Biochemist: The target is a PPC domain-containing protein from Tahibacter sp., possibly just one domain of it: YGYSAVSNLSITGSFSTTSGNALQNGVPRTGLSGATSSTQTFTLAVPAGATNLRFVTSGGTGDADMYVKFGSAPTTSSYDCRPYLSGNNETCTITTAQAGTYYVMIRGYSAYSGLSLTGSFTP

The starting binder is an antibody Fv: VH: QVQLVQSGAEVKKPGSSVKVSCKASGGTSSSKAISWVRQAPGQGLEWMGGIDPSDGTTNYAQKFQGRVTITADESTSTAYMELSSLRSEDTAVYYCARIVVEDYNSYFDVWGQGTTVTVSS VL: QSVLTQPPSVSEAPRQRVTISCSGSSSNMRKLLINWYQQLPGKAPKLLIYYNNKRPSGVSDRFSGSKSGTSASLAISGLQSEDEADYYCAAPGNLLFGLVFGGGTQLTVL

Where do they meet?

Structural biologist: On strands and loops that present Y79 and Y84, the acids D63, D65 and D80, and the basic R82 and R107. CDR-L3 pairs with the backbone at D80 and R82, CDR-L1 reaches D63 and D65, and CDR-H3 touches both tyrosines. Binder residues carry VH or VL, and unprefixed ones are the target's. Numbering runs sequentially along each chain. All structures and outcomes here are computed predictions, unverified by measurement.

Biochemist: VH N105 grazes R82, and VL S26 has no stable contact. What is your verdict on VH N105A/VL S26D?

Structural biologist: Neutral; predicted binding is flat. VL D26 only brushes L85, while VH Y104 gains a hydrogen bond to R82 and loses one to Y84, perhaps an even trade. The parent sequence, meaning the best so far, stays.

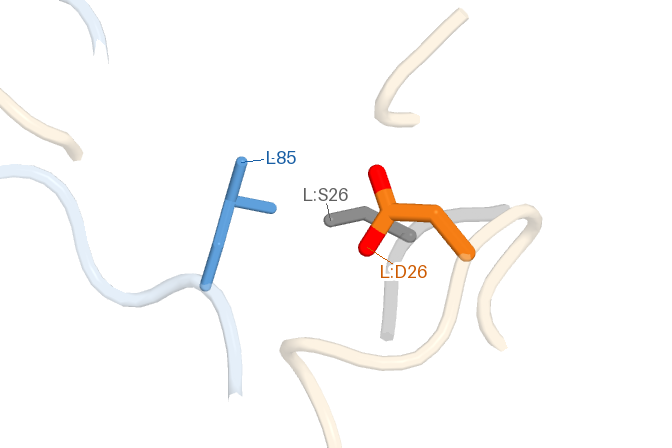
VL S26D near L85, with the old side chain gray, the new one orange and the target blue. These views use one predicted model apiece and draw its polar contacts as dashes; the text goes by what most predictions agree on, which may be fewer bonds.

Biochemist: VH N59 lightly touches D80. What do you expect from VH N59D?

Structural biologist: Binding is predicted to diminish, so the swap is dropped. The variant cannot be placed reliably on the target, which leaves repulsion between the new acid and D80 as only a plausible explanation.

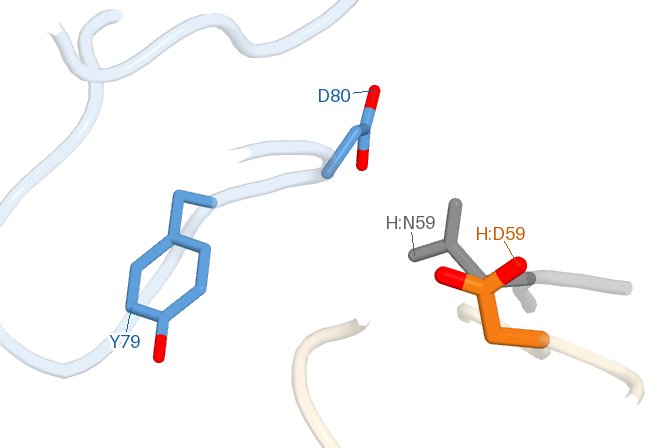
VH N59D beside Y79 and D80.

Biochemist: VL G93 just reaches R82. Is VL G93D a downgrade from the parent sequence?

Structural biologist: No, a predicted upgrade, and it is carried forward. VL D93 only skims Y84, but VH D103 gains a salt bridge to R82, VH Y104 rests against R82, and VL P92 meets Y84. CDR-H3 loses hydrogen bonds to Y84. The benefit may be indirect, with a less flexible residue settling the loops.

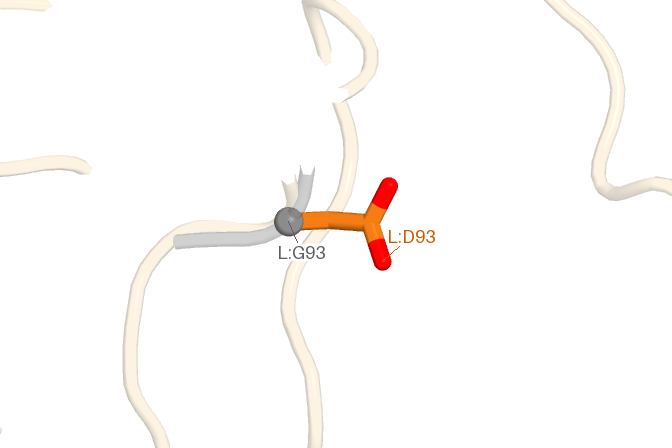
VL G93D, with no target residue close enough to draw.

Biochemist: VH D109 makes no lasting contact. How would you judge VH D109E?

Structural biologist: Neutral; modelled binding holds level, and the swap is not kept. Glutamate preserves the charge and likewise finds no partner on the target.

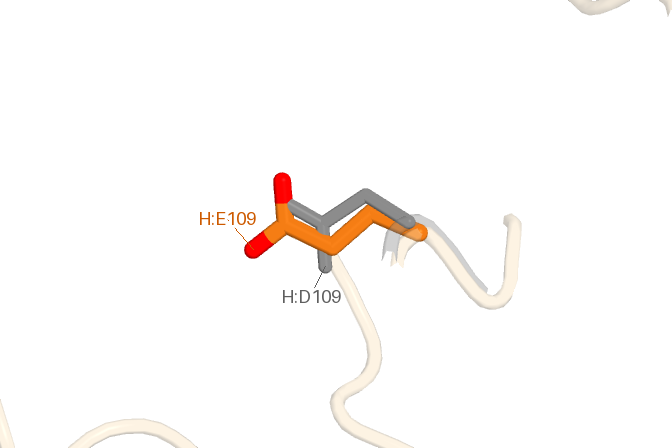
VH D109E, with no target residue within drawing range.

Biochemist: VL K31 forms salt bridges with D63 and D65, hydrogen-bonds to the L85 backbone, and lies against L85, S86 and Y109. What should VL K31R do?

Structural biologist: It is expected to weaken binding, so lysine stays. Arginine keeps the bridges, the hydrogen bond and the Y109 contact, but loses the packing against L85 and S86 and brings its charge near R82. Its broader tip seems to fit this acidic spot less well.

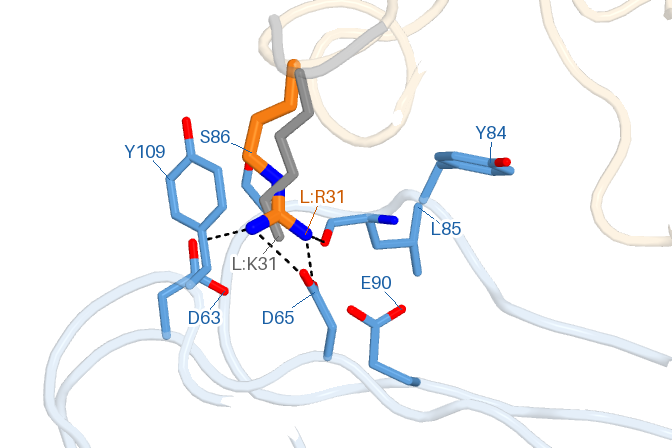
VL K31R among D63, D65, L85, S86 and Y109.

Biochemist: VL L96 leans on Y79 and pairs with the D80 backbone. Would VL L96G be a step down?

Structural biologist: No, a large predicted step up, and it joins the parent sequence. Glycine gives up Y79 but keeps the backbone bond. Elsewhere, VH D55 gains a salt bridge to K69, VH T57 hydrogen-bonds to K69, and VH Y104 to R82, though VL S27 loses a bond to S86. Leucine's bulk may have kept VH from settling against the target.

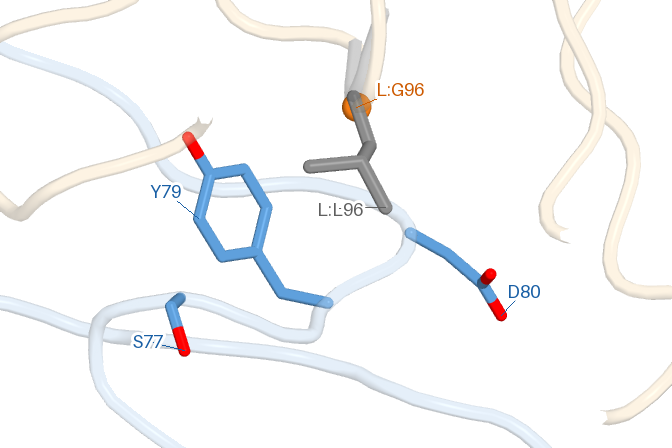
VL L96G beside S77, Y79 and D80.

Biochemist: VH S106 grazes Y79, while VL S27 and VL G96 pair with the backbone at S86 and D80. Your verdict on VH S106D/VL S27K/VL G96R?

Structural biologist: Unfavourable; computed binding goes down, and the variant is set aside. Both backbone bonds survive, VH D106 hydrogen-bonds to Y79, and VL R96 engages S78 and Y79. However, that arginine sits near K69, which loses its bond to VH T57. Repulsion could outweigh the new contacts, though no swap is isolated.

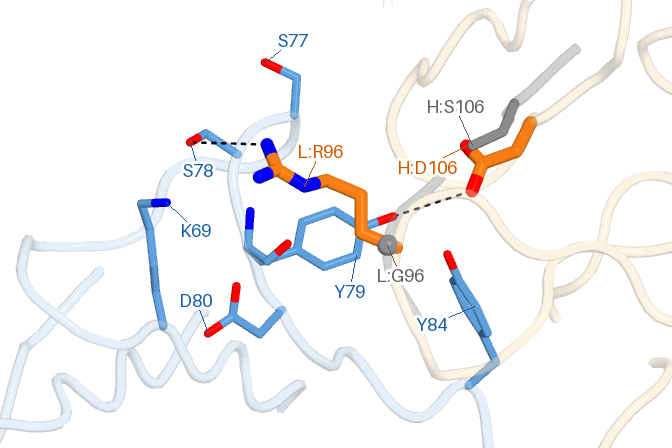
VL G96R and VH S106D with K69, S78, Y79 and D80.

Biochemist: VH V101 rests against S77 and Y79. What is the expected outcome of VH V101S?

Structural biologist: The prediction is reduced binding, so valine remains. Serine loses Y79 and hardly reaches S77. A small polar group is likely a poor substitute for valine's nonpolar surface beside the ring.

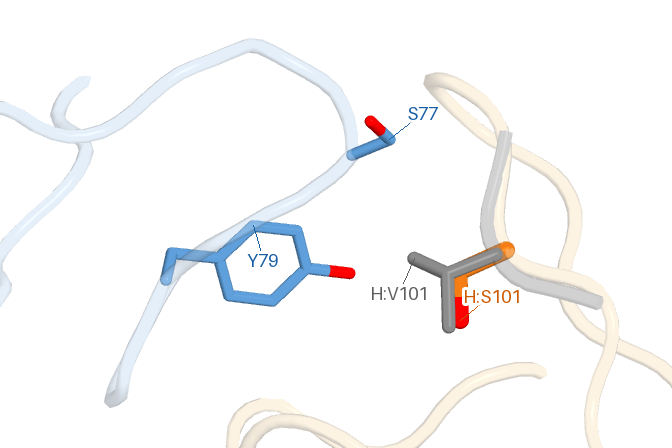
VH V101S next to S77 and Y79.

Biochemist: VL N94 pairs with the R82 backbone and lies against R82 and P83. VL L95 brushes D80, and VL G96 bonds to its backbone. Is VL N94G/L95I/G96L a downgrade?

Structural biologist: Yes, a large one in the prediction, and it is discarded. The backbone bonds persist, VL I95 meets C81 and VL L96 meets Y79. But VL G94 loses the asparagine's packing, VH D55 and VH T57 release K69, and VH V101 leaves Y79. That fits leucine hindering VH, although the missing asparagine may also matter.

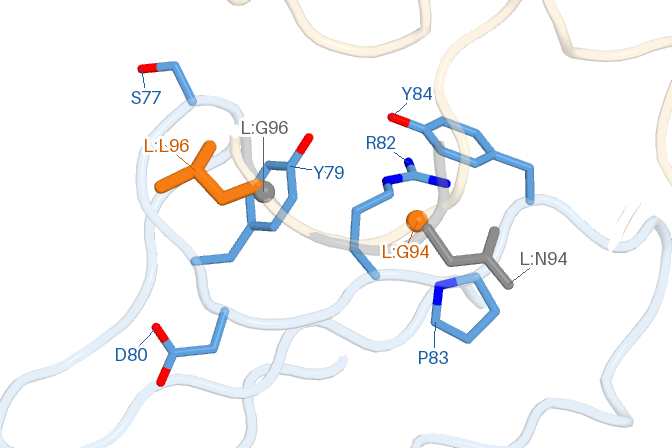
VL N94G and VL G96L with Y79, D80, R82 and P83.

Biochemist: How do you rate VL L95I alone, given the leucine's faint contact with D80?

Structural biologist: Neutral; expected binding is unchanged, and leucine stays. Isoleucine touches D80 just as faintly, and new hydrogen bonds from VH N59 to D80 and VL S27 to S86 bring no evident benefit. This points to the other two swaps as the previous variant's problem.

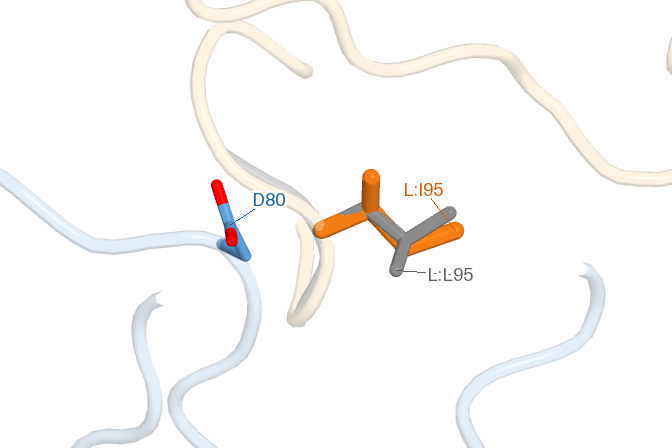
VL L95I near D80.

Biochemist: VH E102 skims T76, VL N94 holds R82 and P83, and VL G96 pairs with D80. What do you expect of VH E102D/VL N94L/VL G96L?

Structural biologist: Predicted binding is much weaker, so the parent sequence stands. VH D102 still skims T76. VL L94 keeps only the backbone bond, and VL L96 returns to Y79. Hydrogen bonds from VH T57 to K69, VH Q65 to T96 and VH Y104 to R82 disappear. The same two VL positions are suspects, but their effects cannot be separated.

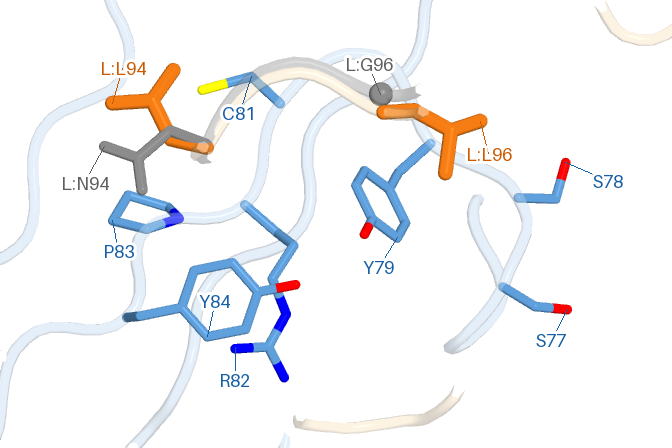
VL N94L and VL G96L with Y79, R82 and P83.

Biochemist: VH N59 now sits against D80, VL N28 against Y84 and L85, and VL N94 against R82 and P83. Should VH N59E/VL N28I/VL N94F count as a downgrade?

Structural biologist: Yes, predicted binding falls sharply, and none is kept. VL F94 spreads over P83, Y84 and L85, but VL I28 loses steady contact, perhaps displaced by the ring. VH E59 puts negative charge beside D80, echoing the concern with VH N59D.

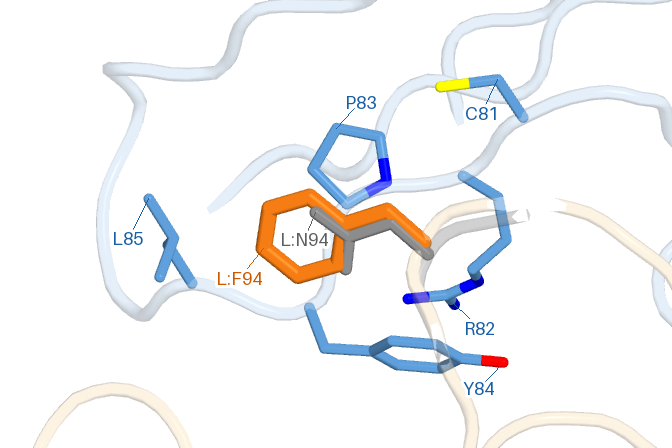
VL N94F beside R82, P83, Y84 and L85.

Biochemist: VH D103 forms salt bridges with R82 and R107, hydrogen-bonds to Y67 and touches T76. VL L32 lies against Y84. Your verdict on VH D103T/VL L32W?

Structural biologist: Favourable; predicted binding goes up, and both are carried forward. VH T103 gives up the bridges and the Y67 bond, instead hydrogen-bonding to T76 and, through its backbone, R82. VL W32 stays on Y84, VL K31 joins it, and VL N94 bonds to the Y84 backbone. VH Y104 switches its hydrogen bonds from D65 and R82 to R107. A snugger fit around Y84 may repay the lost bridges, but neither swap can take sole credit.

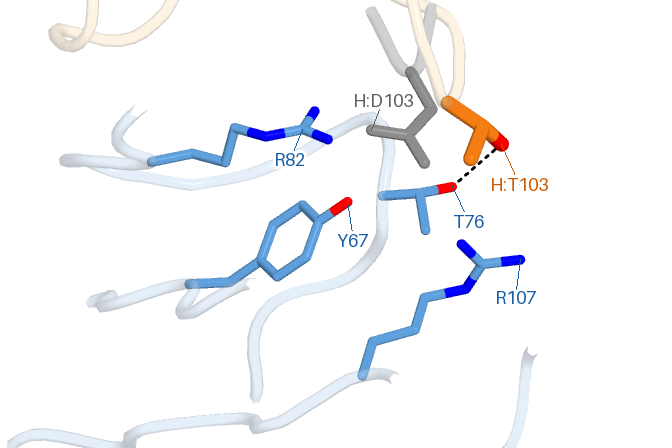
VH D103T among Y67, T76, R82 and R107.

Biochemist: VH T103 bonds to T76 and R82, while VL S27 and VL G96 pair with S86 and D80. What is the outlook for VH T103Q/VL S27K/VL G96V?

Structural biologist: Binding is predicted to improve, and this becomes the parent sequence. VH Q103 touches T76 without threonine's hydrogen bonds. Both VL backbone pairings hold, and VL V96 adds packing against Y79 and D80. VH N59 bonds to the D80 backbone, and VH Q65 meets T95. Valine may be compact enough to fill this space while VH D55 keeps K69, though its share of the gain is unknown.

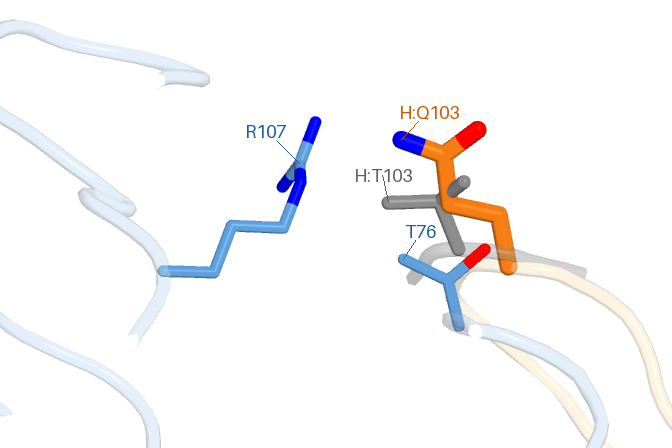
VH T103Q with T76 and R107.

Biochemist: VL K27 pairs with S86. VL N94 contacts R82 and P83 and bonds to the R82 and Y84 backbones. Is VL K27S/N94P a step down?

Structural biologist: Yes, a steep one as modelled, so it is dropped. VL S27 keeps the pairing and adds a bond to S86. VL P94 retains P83 and the R82 backbone bond but loses the R82 packing, and neither it nor VL N28 bonds to Y84. Proline cannot donate a hydrogen bond, making it the likelier cause.

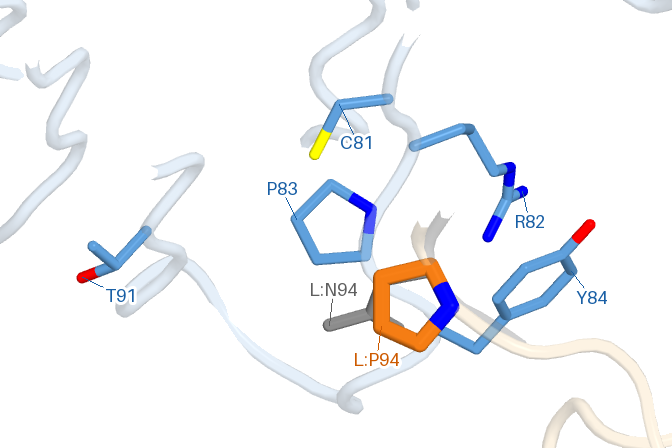
VL N94P beside R82, P83 and Y84.

Biochemist: VH Y104 hydrogen-bonds to R107, VL P92 rests on Y84, and VL D93 grazes R82 and Y84. How would you judge VH Y104P/VL P92S/VL D93I?

Structural biologist: Strongly unfavourable; computed binding goes far down, and the parent sequence stays. No reliable bound arrangement emerges, so contacts cannot explain the result. Adding one proline and removing another could reshape both CDR3 loops.

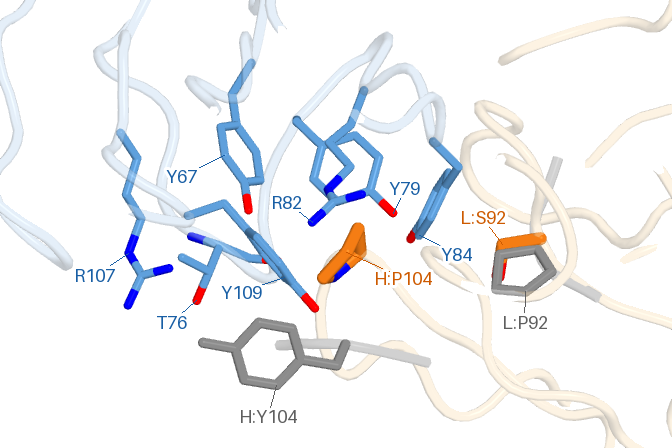
VH Y104P and VL P92S laid onto the parent sequence's pose, near R82, Y84 and R107.

Biochemist: Which design comes out best overall?

Structural biologist: The one carrying VH D103Q and VL S27K/L32W/G93D/L96V, predicted to bind far better than the start, with a confidently modelled interface: VH: QVQLVQSGAEVKKPGSSVKVSCKASGGTSSSKAISWVRQAPGQGLEWMGGIDPSDGTTNYAQKFQGRVTITADESTSTAYMELSSLRSEDTAVYYCARIVVEQYNSYFDVWGQGTTVTVSS VL: QSVLTQPPSVSEAPRQRVTISCSGSSKNMRKWLINWYQQLPGKAPKLLIYYNNKRPSGVSDRFSGSKSGTSASLAISGLQSEDEADYYCAAPDNLVFGLVFGGGTQLTVL

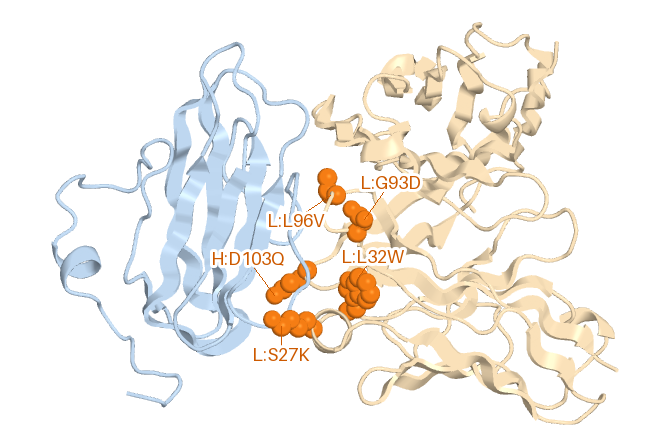
The whole final complex, with the target pale blue, the binder pale orange and side chains that differ from the start as orange spheres.

Biochemist: So what does this target want from a binder?

Structural biologist: The predictions favour backbone pairing with D80, R82 and S86, supported by well-fitted side chains. They prefer lysine at VL 31 for the acids D63, D65 and E90, and nonpolar valine at VH 101 against S77 and Y79. VL 96 suits something compact, glycine or valine, and aspartate beats glycine at VL 93. Evidence from combined swaps also favours asparagine at VL 94, tryptophan at VL 32 against Y84, and a neutral polar residue at VH 103 beside T76.

The predictions disfavour an acid at VH 59 near D80, arginine at VL 31 and leucine at VL 96. Less certainly, they argue against arginine at VL 96, replacing VL N94, and changing where prolines sit in the CDR3 loops. An added local contact seems worthwhile only if the rest of the interface can stay seated.